Mutations in a minibinder against a CheY-like receiver domain from Microcella

What is the target? It is a response regulator containing a CheY-like receiver, from Microcella, and the sequence shown may be only one domain of it. Receiver domains of this family typically take up a phosphoryl group on a conserved aspartate as part of bacterial signalling.

Target sequence: MAAPDRPATVVVADDDDLVRTVLRMALSSMSLTVREAADSRALAAAVDDGAVDLTILDISIPGPGLAANVALVREAAPDARILILSGDTEVPASEAPLIDDFARKPIDLDELRSRVSHLLGTPSASTP

What is the starting binder? It is a minibinder of 64 residues, and every mutation below is made in it or in a design descended from it.

Starting sequence: RPPPPNPFFFVDADDVEDSEESLRRYARRLAETFAEYLPEPGATVTLFVRNKNGRVVTKRGTKQ

Here is the predicted structure of the unmutated complex.
Amino acid sequence: MAAPDRPATVVVADDDDLVRTVLRMALSSMSLTVREAADSRALAAAVDDGAVDLTILDISIPGPGLAANVALVREAAPDARILILSGDTEVPASEAPLIDDFARKPIDLDELRSRVSHLLGTPSASTP
Amino acid sequence: RPPPPNPFFFVDADDVEDSEESLRRYARRLAETFAEYLPEPGATVTLFVRNKNGRVVTKRGTKQ
């Protein structure tokens, strides 16, 4: 079945250029528009640059911290979903209700694509 | 019985300096990072990394 014609916009916010490249490559098969951000300032610019459907946010991205970054995304793109990626840092209990999903890095890329498809509400080739 | 095919990706490295040393270093680091996102230890990925001038490096990453 054909999906709606509009590609979803995903922001990938992580200060590790190599990780951002891995994530971008993993998402390239999904017909998405991907914007990248290496810090909180770039994250703010990316979410202000038009409609955003999902932000994949590294919990440790340089800037004012998780709570401020989540608030920044919510203010600029109130309907966007937020997926937090973390290596070792846990999501504080106060922030857990404010995000849509959480996963540990590294995450299996098939699992990443499945989570992204679910958060966007789009059909995925990985699910029959 | 043969093992499953290893995944491979073509990677545009247009912002990397056009020298063999720089491109090979980038490809190695990317392959190592990519390997961390494979599903199990021993799994591999192959990257074909090309810069804007057509130089190509191939690198394989293995998950620890």
């Amino acid at each position: 079945m054909a999906a709606p014609d509009r590609p979803a916009t995903v922001v990938v916010a992580d200060d590790d250029d190599l990780v951002r490249t891995v994530l971008r490559m993993a998402l390239s098969s999904m017909s998405l528009t991907v914007r990248e951000a290496a810090d909180s300032r770039a994250l703010a610019a990316a979410v202000d640059d038009g409609a955003v459907d999902l932000t994949i946010l590294d919990i440790s991205i340089p800037g004012p911290g998780l709570a401020a970054n989540v608030a920044l995304v919510r203010e600029a793109a109130p309907d966007a979903r937020i997926l937090i990626l973390s290596g070792d840092t846990e999501v504080p209990a106060s922030e857990a209700p404010l995000i849509d999903d959480f996963a540990r890095k590294p995450i299996d890329l098939d699992e990443l694509r499945s989570r992204v498809s679910h958060l966007l509400g789009t059909p995925s080739a990985s699910t029959p | 019985r043969p093992p499953p095919p290893n995944p491979f990706f073509f990677v545009d490295a247009d912002d990397v300096e056009d020298s063999e040393e720089s491109l090979r270093r980038y490809a190695r680091r990317l392959a190592e990072t990519f390997a961390e996102y494979l599903p199990e230890p021993g799994a591999t990925v192959t990257l074909f990394v090309r810069n804007k001038n057509g130089r190509v490096v191939t690198k394989r990453g293995t998950k620890q």

Are these results measured? No: the structures and the binding outcomes described here are all computed predictions, and nothing comes from an experiment.

Where does the starting binder sit? In the model it covers a largely greasy patch of the target: Leu18, Val19, Thr21, Val22, Leu23, Met25 and Leu109 on helices, with Lys105, Pro106, Ile107 and Asp108 in loops. The binder's first helix supplies most of the contact, through Tyr26, Leu30, Thr33, Phe34, Glu36 and Tyr37. Its first strand adds Phe9 and Val11, both against target Met25. Each trial changes the current lead, which at first is this starting design.

Trial 1: is Tyr37Lys a neutral change as far as binding goes?

Prediction: No, it's strongly detrimental, and the current lead stays. Tyr37, on the binder's first helix, touches target Val22, Pro106, Ile107 and Leu109. With lysine, the model finds no reliable placement for the binder. A likely reason is that lysine brings a positive charge and no aromatic ring to a mostly hydrophobic spot.

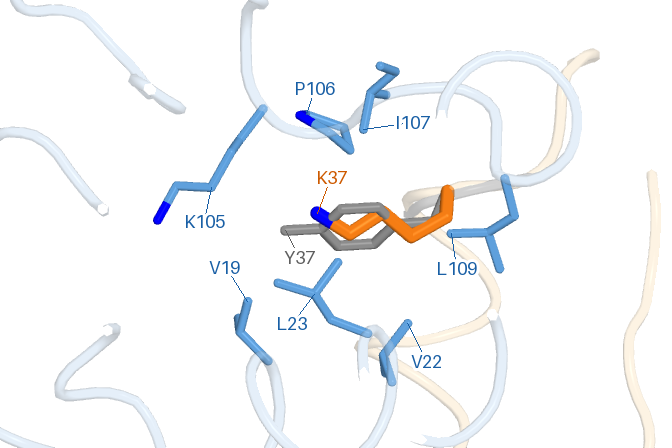
Tyr37Lys laid onto the earlier design's pose, near target Val22, Pro106, Ile107 and Leu109, with the old side chain gray, the new one orange and the target's residues blue. In every panel, a dashed line is a polar contact in that particular model; a bond that most other predictions lack is treated as absent in the text.

Trial 2: is the pair Tyr26Phe and Glu36Asp deleterious to binding of the target?

Prediction: Yes, deleterious, so the current lead is unchanged. Both residues are on the first helix, and both keep their partners: position 26 still meets target Leu18, and position 36 still meets Pro106. The contacts therefore don't explain the loss. Phenylalanine lacks tyrosine's hydroxyl and aspartate is shorter than glutamate, but the trial cannot say which matters.

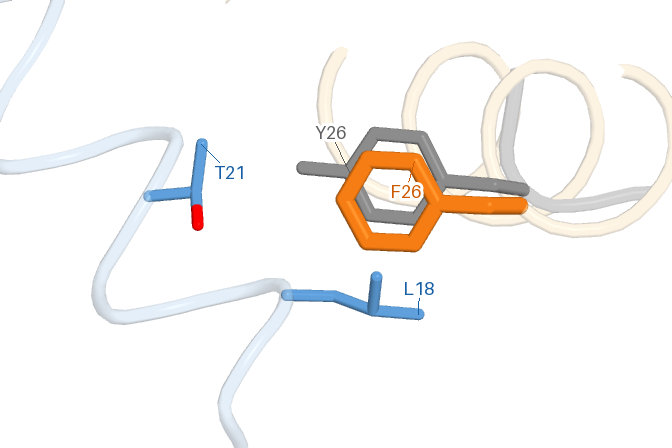
Tyr26Phe beside target Leu18 and Thr21.

Trial 3: tell me whether Phe9Glu affects how the binder binds the target.

Prediction: It seems to: binding improves, and the Glu9 design becomes the current lead. Position 9 lies on the first strand and touches target Met25 both before and after. The contact list doesn't show where the gain comes from. It does suggest that this spot has no need of an aromatic ring and can accept a negative charge.

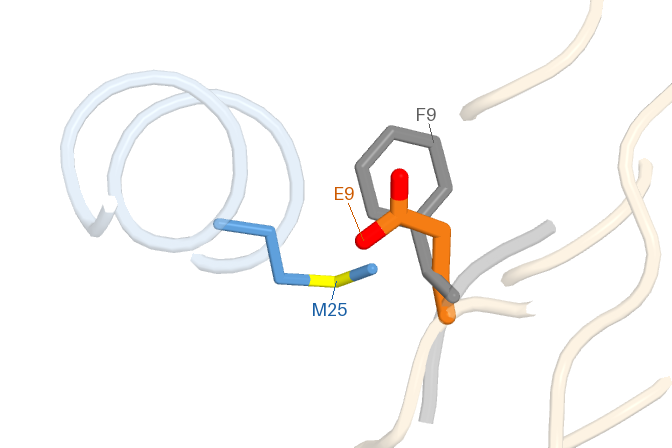
Phe9Glu beside target Met25.

Trial 4: does the binder bind the target better with Val11Leu, Phe34Ala and Tyr37Gln together?

Prediction: No, far worse, and the Glu9 design remains the lead. Val11 touches target Met25; Phe34 reaches Val22, Met25 and Leu109; Tyr37 covers Val22, Pro106, Ile107 and Leu109. With all three replaced, no dependable pose emerges. Losing two aromatic side chains from the helix probably hurts, though the three mutations are not separated.

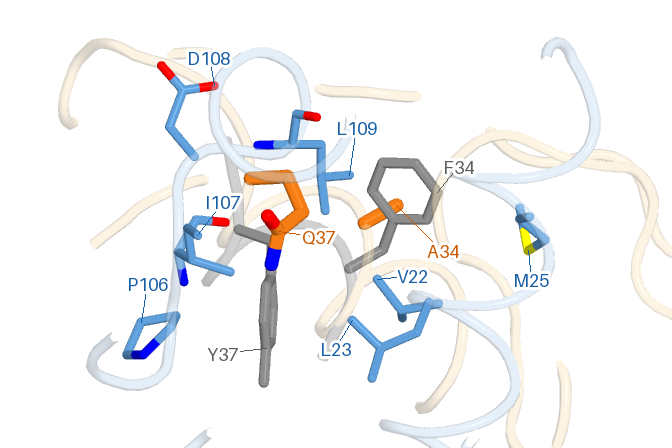
Tyr37Gln and Phe34Ala laid onto the earlier design's pose, near target Val22, Met25, Ile107 and Leu109.

Trial 5: does combining Glu9Arg, Tyr37His and Leu47Met improve binding to the target?

Prediction: No, it makes binding far worse, and the lead is kept. Before the change, Glu9 touches target Met25, Tyr37 holds its four-residue patch, and Leu47, on the second strand, only grazes Met25. Afterwards the model cannot place the binder with confidence. Histidine's smaller, more polar ring may be a poor stand-in for tyrosine, but arginine or methionine could share the blame.

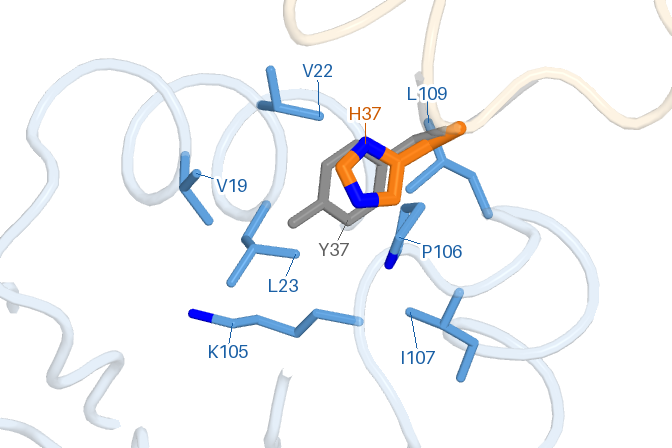
Tyr37His laid onto the earlier design's pose, near target Val22, Pro106, Ile107 and Leu109.

Trial 6: is Tyr26Val neutral for binding?

Prediction: No, it's severely detrimental, and the lead does not change. Tyr26 rests against target Leu18 from the first helix. With valine there, the predicted complex loses its defined arrangement. Valine is hydrophobic but much smaller and has no ring, so it probably cannot fill tyrosine's place.

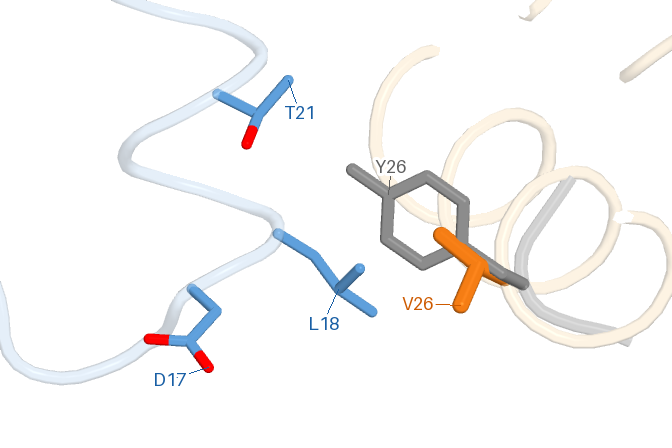
Tyr26Val near target Asp17, Leu18 and Thr21.

Trial 7: is the combination of Glu9Asn, Phe34Tyr and Leu47Phe deleterious to binding?

Prediction: Yes, highly deleterious, and the current lead stands. Glu9 and Phe34 both touch target Met25, Phe34 also reaches Val22 and Leu109, and Leu47 makes marginal contact with Met25. None of these contacts can be trusted in the new model. Asparagine removes the negative charge at position 9, which may matter, but the trial does not isolate a cause.

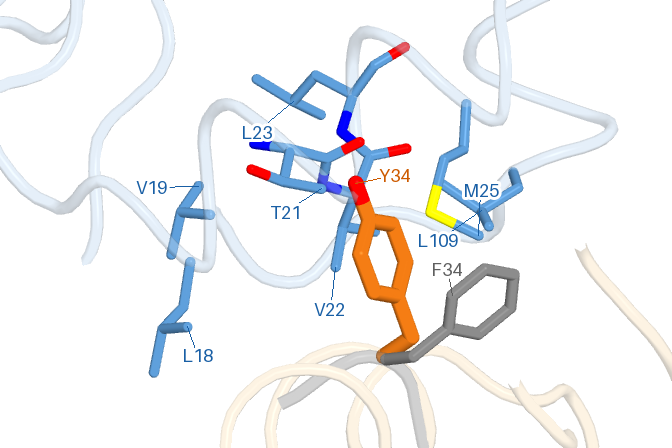
Phe34Tyr laid onto the earlier design's pose, near target Val22, Met25 and Leu109.

Trial 8: tell me whether Pro39Leu affects how the binder binds the target.

Prediction: It seems to: binding weakens greatly, and the lead is retained. Pro39 sits in a loop of the binder and makes only light contact with target Asp108. Even so, the leucine version gives no trustworthy pose. Since proline restricts the backbone, its value may lie more in holding the loop than in touching the target.

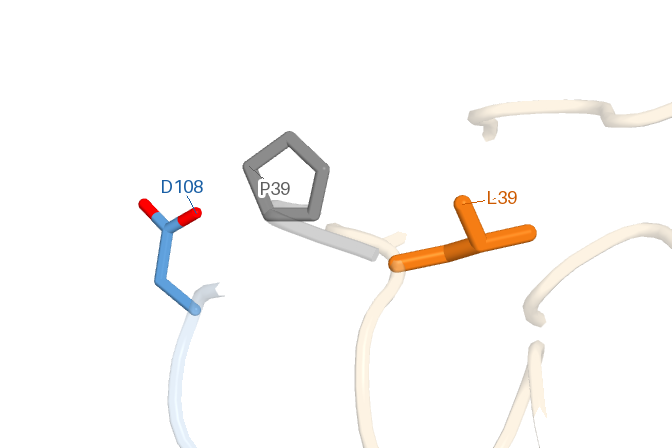
Pro39Leu laid onto the earlier design's pose, near target Asp108.

Trial 9: does the binder bind the target better with Asp12Leu and Leu47Glu?

Prediction: No, far worse, and the Glu9 design is still the lead. Asp12, on the first strand, has no lasting target contact before or after. Leu47 gives up its slight touch on target Met25 when it becomes glutamate, and the whole binder adopts a different pose. Both mutations alter charge and polarity, and either might contribute to the shift.

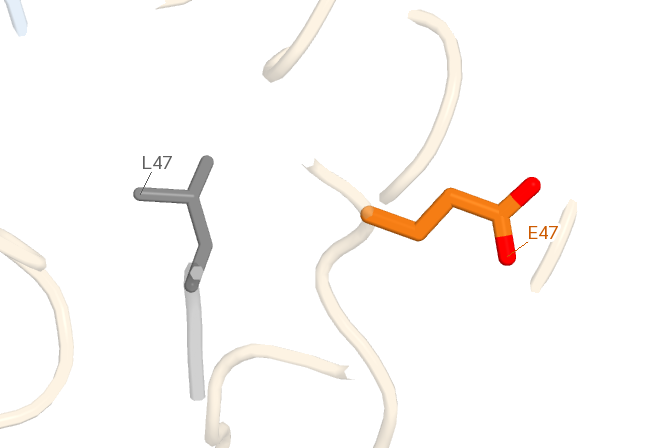
Leu47Glu, with the old binder laid onto the new pose and no target residue close enough to be drawn.

Trial 10: does Tyr37Leu improve binding to the target?

Prediction: No, it makes binding far worse, and the lead is unaltered. Tyrosine's contacts with target Val22, Pro106, Ile107 and Leu109 give way to a model without a settled pose. Leucine is hydrophobic, so greasiness alone seems insufficient here; the aromatic ring, the hydroxyl or both probably matter.

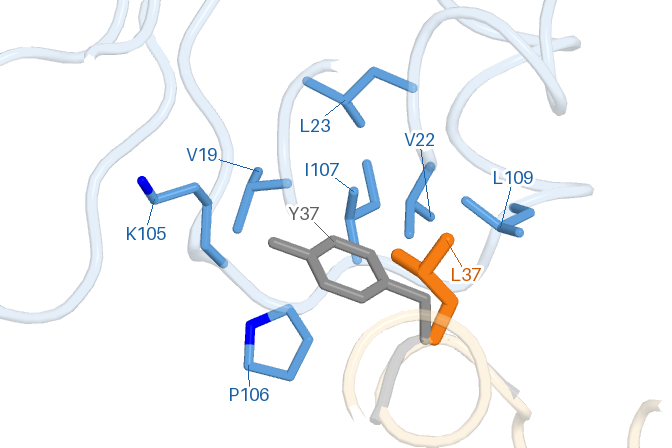
Tyr37Leu laid onto the earlier design's pose, near target Val22, Pro106, Ile107 and Leu109.

Trial 11: is Arg29His a neutral change for binding?

Prediction: No, it's detrimental, and the lead stays in place. Arg29, on the first helix, lies against target Leu18, while histidine there makes only faint contact with it. Histidine's shorter side chain is a plausible reason for the weaker predicted binding.

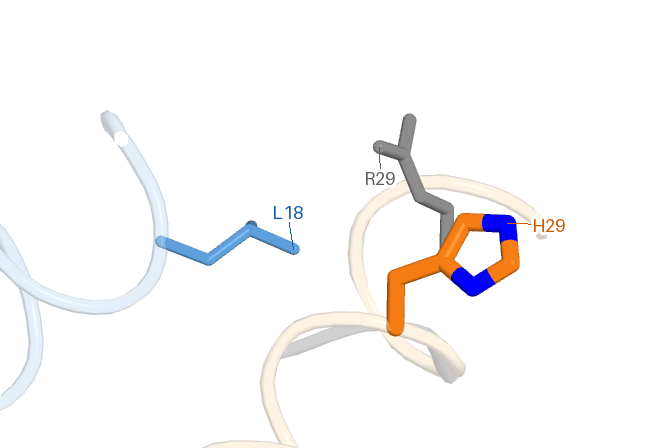
Arg29His beside target Leu18.

Trial 12: is Ser22Ala deleterious to binding of the target?

Prediction: No, it is about neutral, and the mutation is not carried forward. Position 22 is on the first helix but has no steady contact with the target in either version. Swapping a small polar side chain for a small nonpolar one away from the interface would be expected to change little.

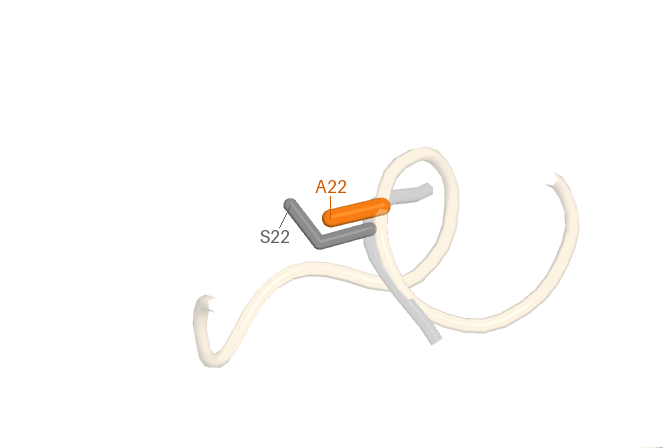
Ser22Ala, with no target residue close enough to be drawn.

Trial 13: tell me whether Pro7Val, Phe34Tyr and Glu36Leu together affect how the binder binds the target.

Prediction: They seem to: binding improves greatly, and this design, still with Glu9, becomes the current lead. Tyr34 keeps target Val22, Met25 and Leu109, Leu36 keeps Pro106, and the unchanged Leu30 gains Met25. Position 7 has no steady target contact. An uncharged leucine may suit Pro106 better than glutamate does, but the gain belongs to the set.

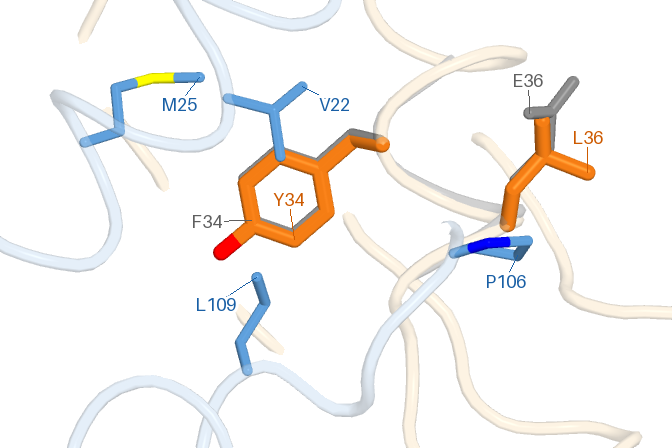
Phe34Tyr and Glu36Leu near target Val22, Met25, Pro106 and Leu109.

Trial 14: does the binder bind the target better with Phe10Ala and Lys59Ala?

Prediction: Yes, better, and both mutations join the current lead. Phe10, on the first strand, has no steady target contact, and alanine there gains only a trace of one with Met25. Position 59, on the third strand, stays clear of the target. Such small changes in contact hardly explain the gain, and the two mutations are not separated.

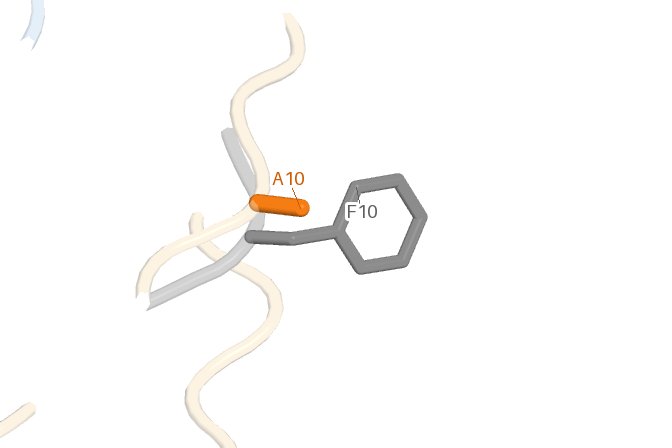
Phe10Ala, with no target residue close enough to be drawn.

Trial 15: does the set Thr33Tyr, Tyr34Met and Tyr37Trp improve binding to the target?

Prediction: No, it makes binding far worse, and the lead from trial 14 is kept. Tyr33 retains target Leu18, Val19 and Val22, but Met34 loses Leu109. Trp37 keeps tyrosine's contacts, adds Val19, Leu23 and Lys105, and preserves a backbone-to-backbone hydrogen bond with Leu109. More contact clearly isn't enough; the added bulk may fit poorly, though no single mutation can be blamed.

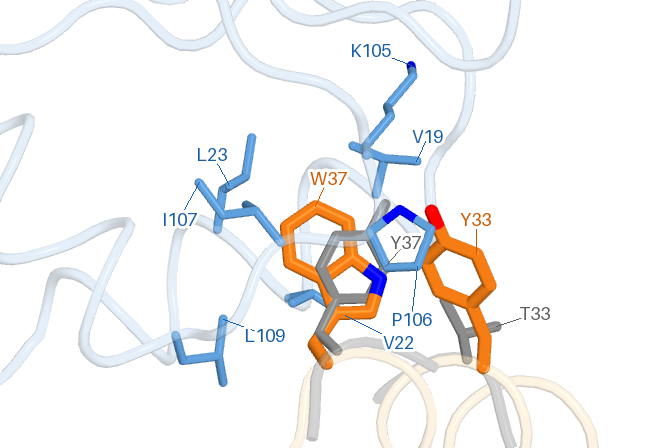
Tyr37Trp and Thr33Tyr near target Val19, Val22, Pro106, Ile107 and Leu109.

Trial 16: is the pair Thr33His and Tyr34Phe neutral as far as binding goes?

Prediction: No, it's heavily detrimental, and the lead holds. His33 keeps target Leu18 but loses Val19 and Val22, whereas Phe34 keeps all of tyrosine's partners. Arg29 gains contact with Leu18, which does not rescue the design. Histidine's larger, more polar side chain may suit position 33 poorly, but losing the hydroxyl at position 34 could also count.

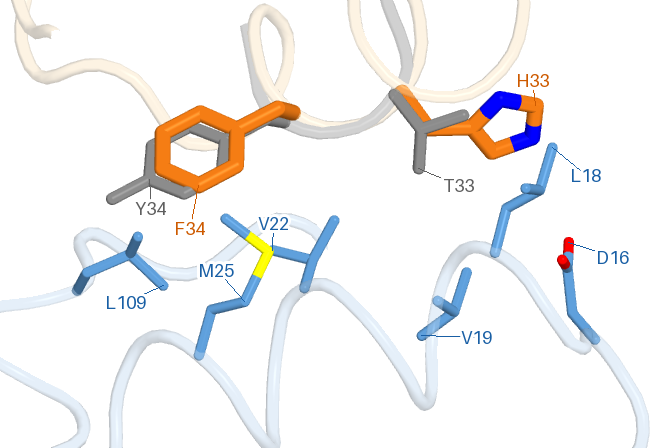
Tyr34Phe and Thr33His near target Leu18, Val19, Val22, Met25 and Leu109.

Trial 17: is combining Tyr26Ser with Tyr34Met deleterious to binding?

Prediction: Yes, strongly deleterious, so the lead is not replaced. Ser26 loses the contact with target Leu18, and Met34 keeps Val22 and Met25 but drops Leu109. Both changes remove an aromatic ring from the helix, a likely shared weakness, although their separate effects are unknown.

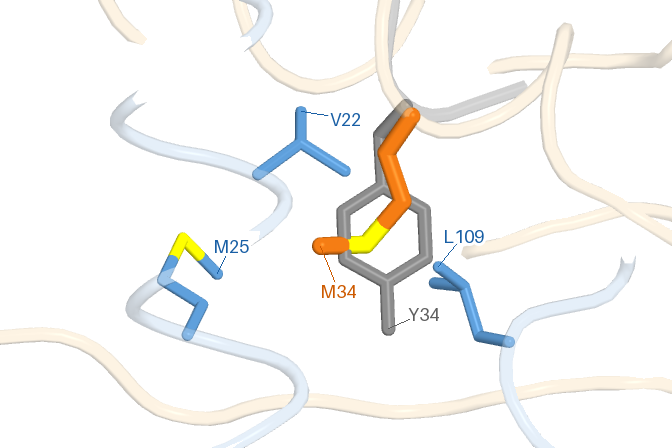
Tyr34Met near target Val22, Met25 and Leu109.

Which design is best overall? It is the lead from trial 14, carrying Pro7Val, Phe9Glu, Phe10Ala, Phe34Tyr, Glu36Leu and Lys59Ala, and it is predicted to bind far better than the start.

Final sequence: RPPPPNVFEAVDADDVEDSEESLRRYARRLAETYALYLPEPGATVTLFVRNKNGRVVTARGTKQ

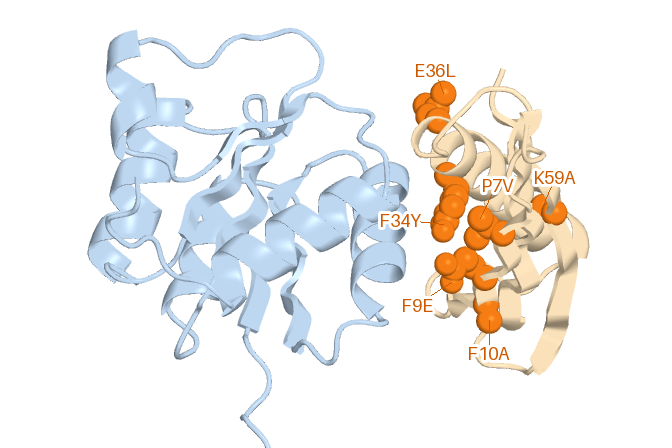
The whole final complex, with the target pale blue, the binder pale orange and the side chains that differ from the start shown as orange spheres.

What does this target want from a binder? The predictions favor a helix that lays aromatic side chains over the target's hydrophobic patch. Tyr37 is the clearest case: lysine and leucine each fail alone, and glutamine, histidine and tryptophan fail in combinations. Tyr26 should also stay, since valine alone is very damaging. At position 34 an aromatic residue looks best, with tyrosine in the final design; alanine and methionine appear only in losing sets.

What suits the surrounding positions? Glutamate at position 9 helps by itself, while leucine at 36, against target Pro106, belongs to a strongly favored set. Arg29 and Pro39 are worth keeping, as their single replacements weaken predicted binding. Thr33 and Leu47 are best left alone too, though their replacements were tested only alongside others. Ser22 appears free to vary.

What should be avoided? The predictions speak against removing the helix's aromatic rings, and against judging a mutation by contact alone, since a wider interface can still be predicted to bind far worse.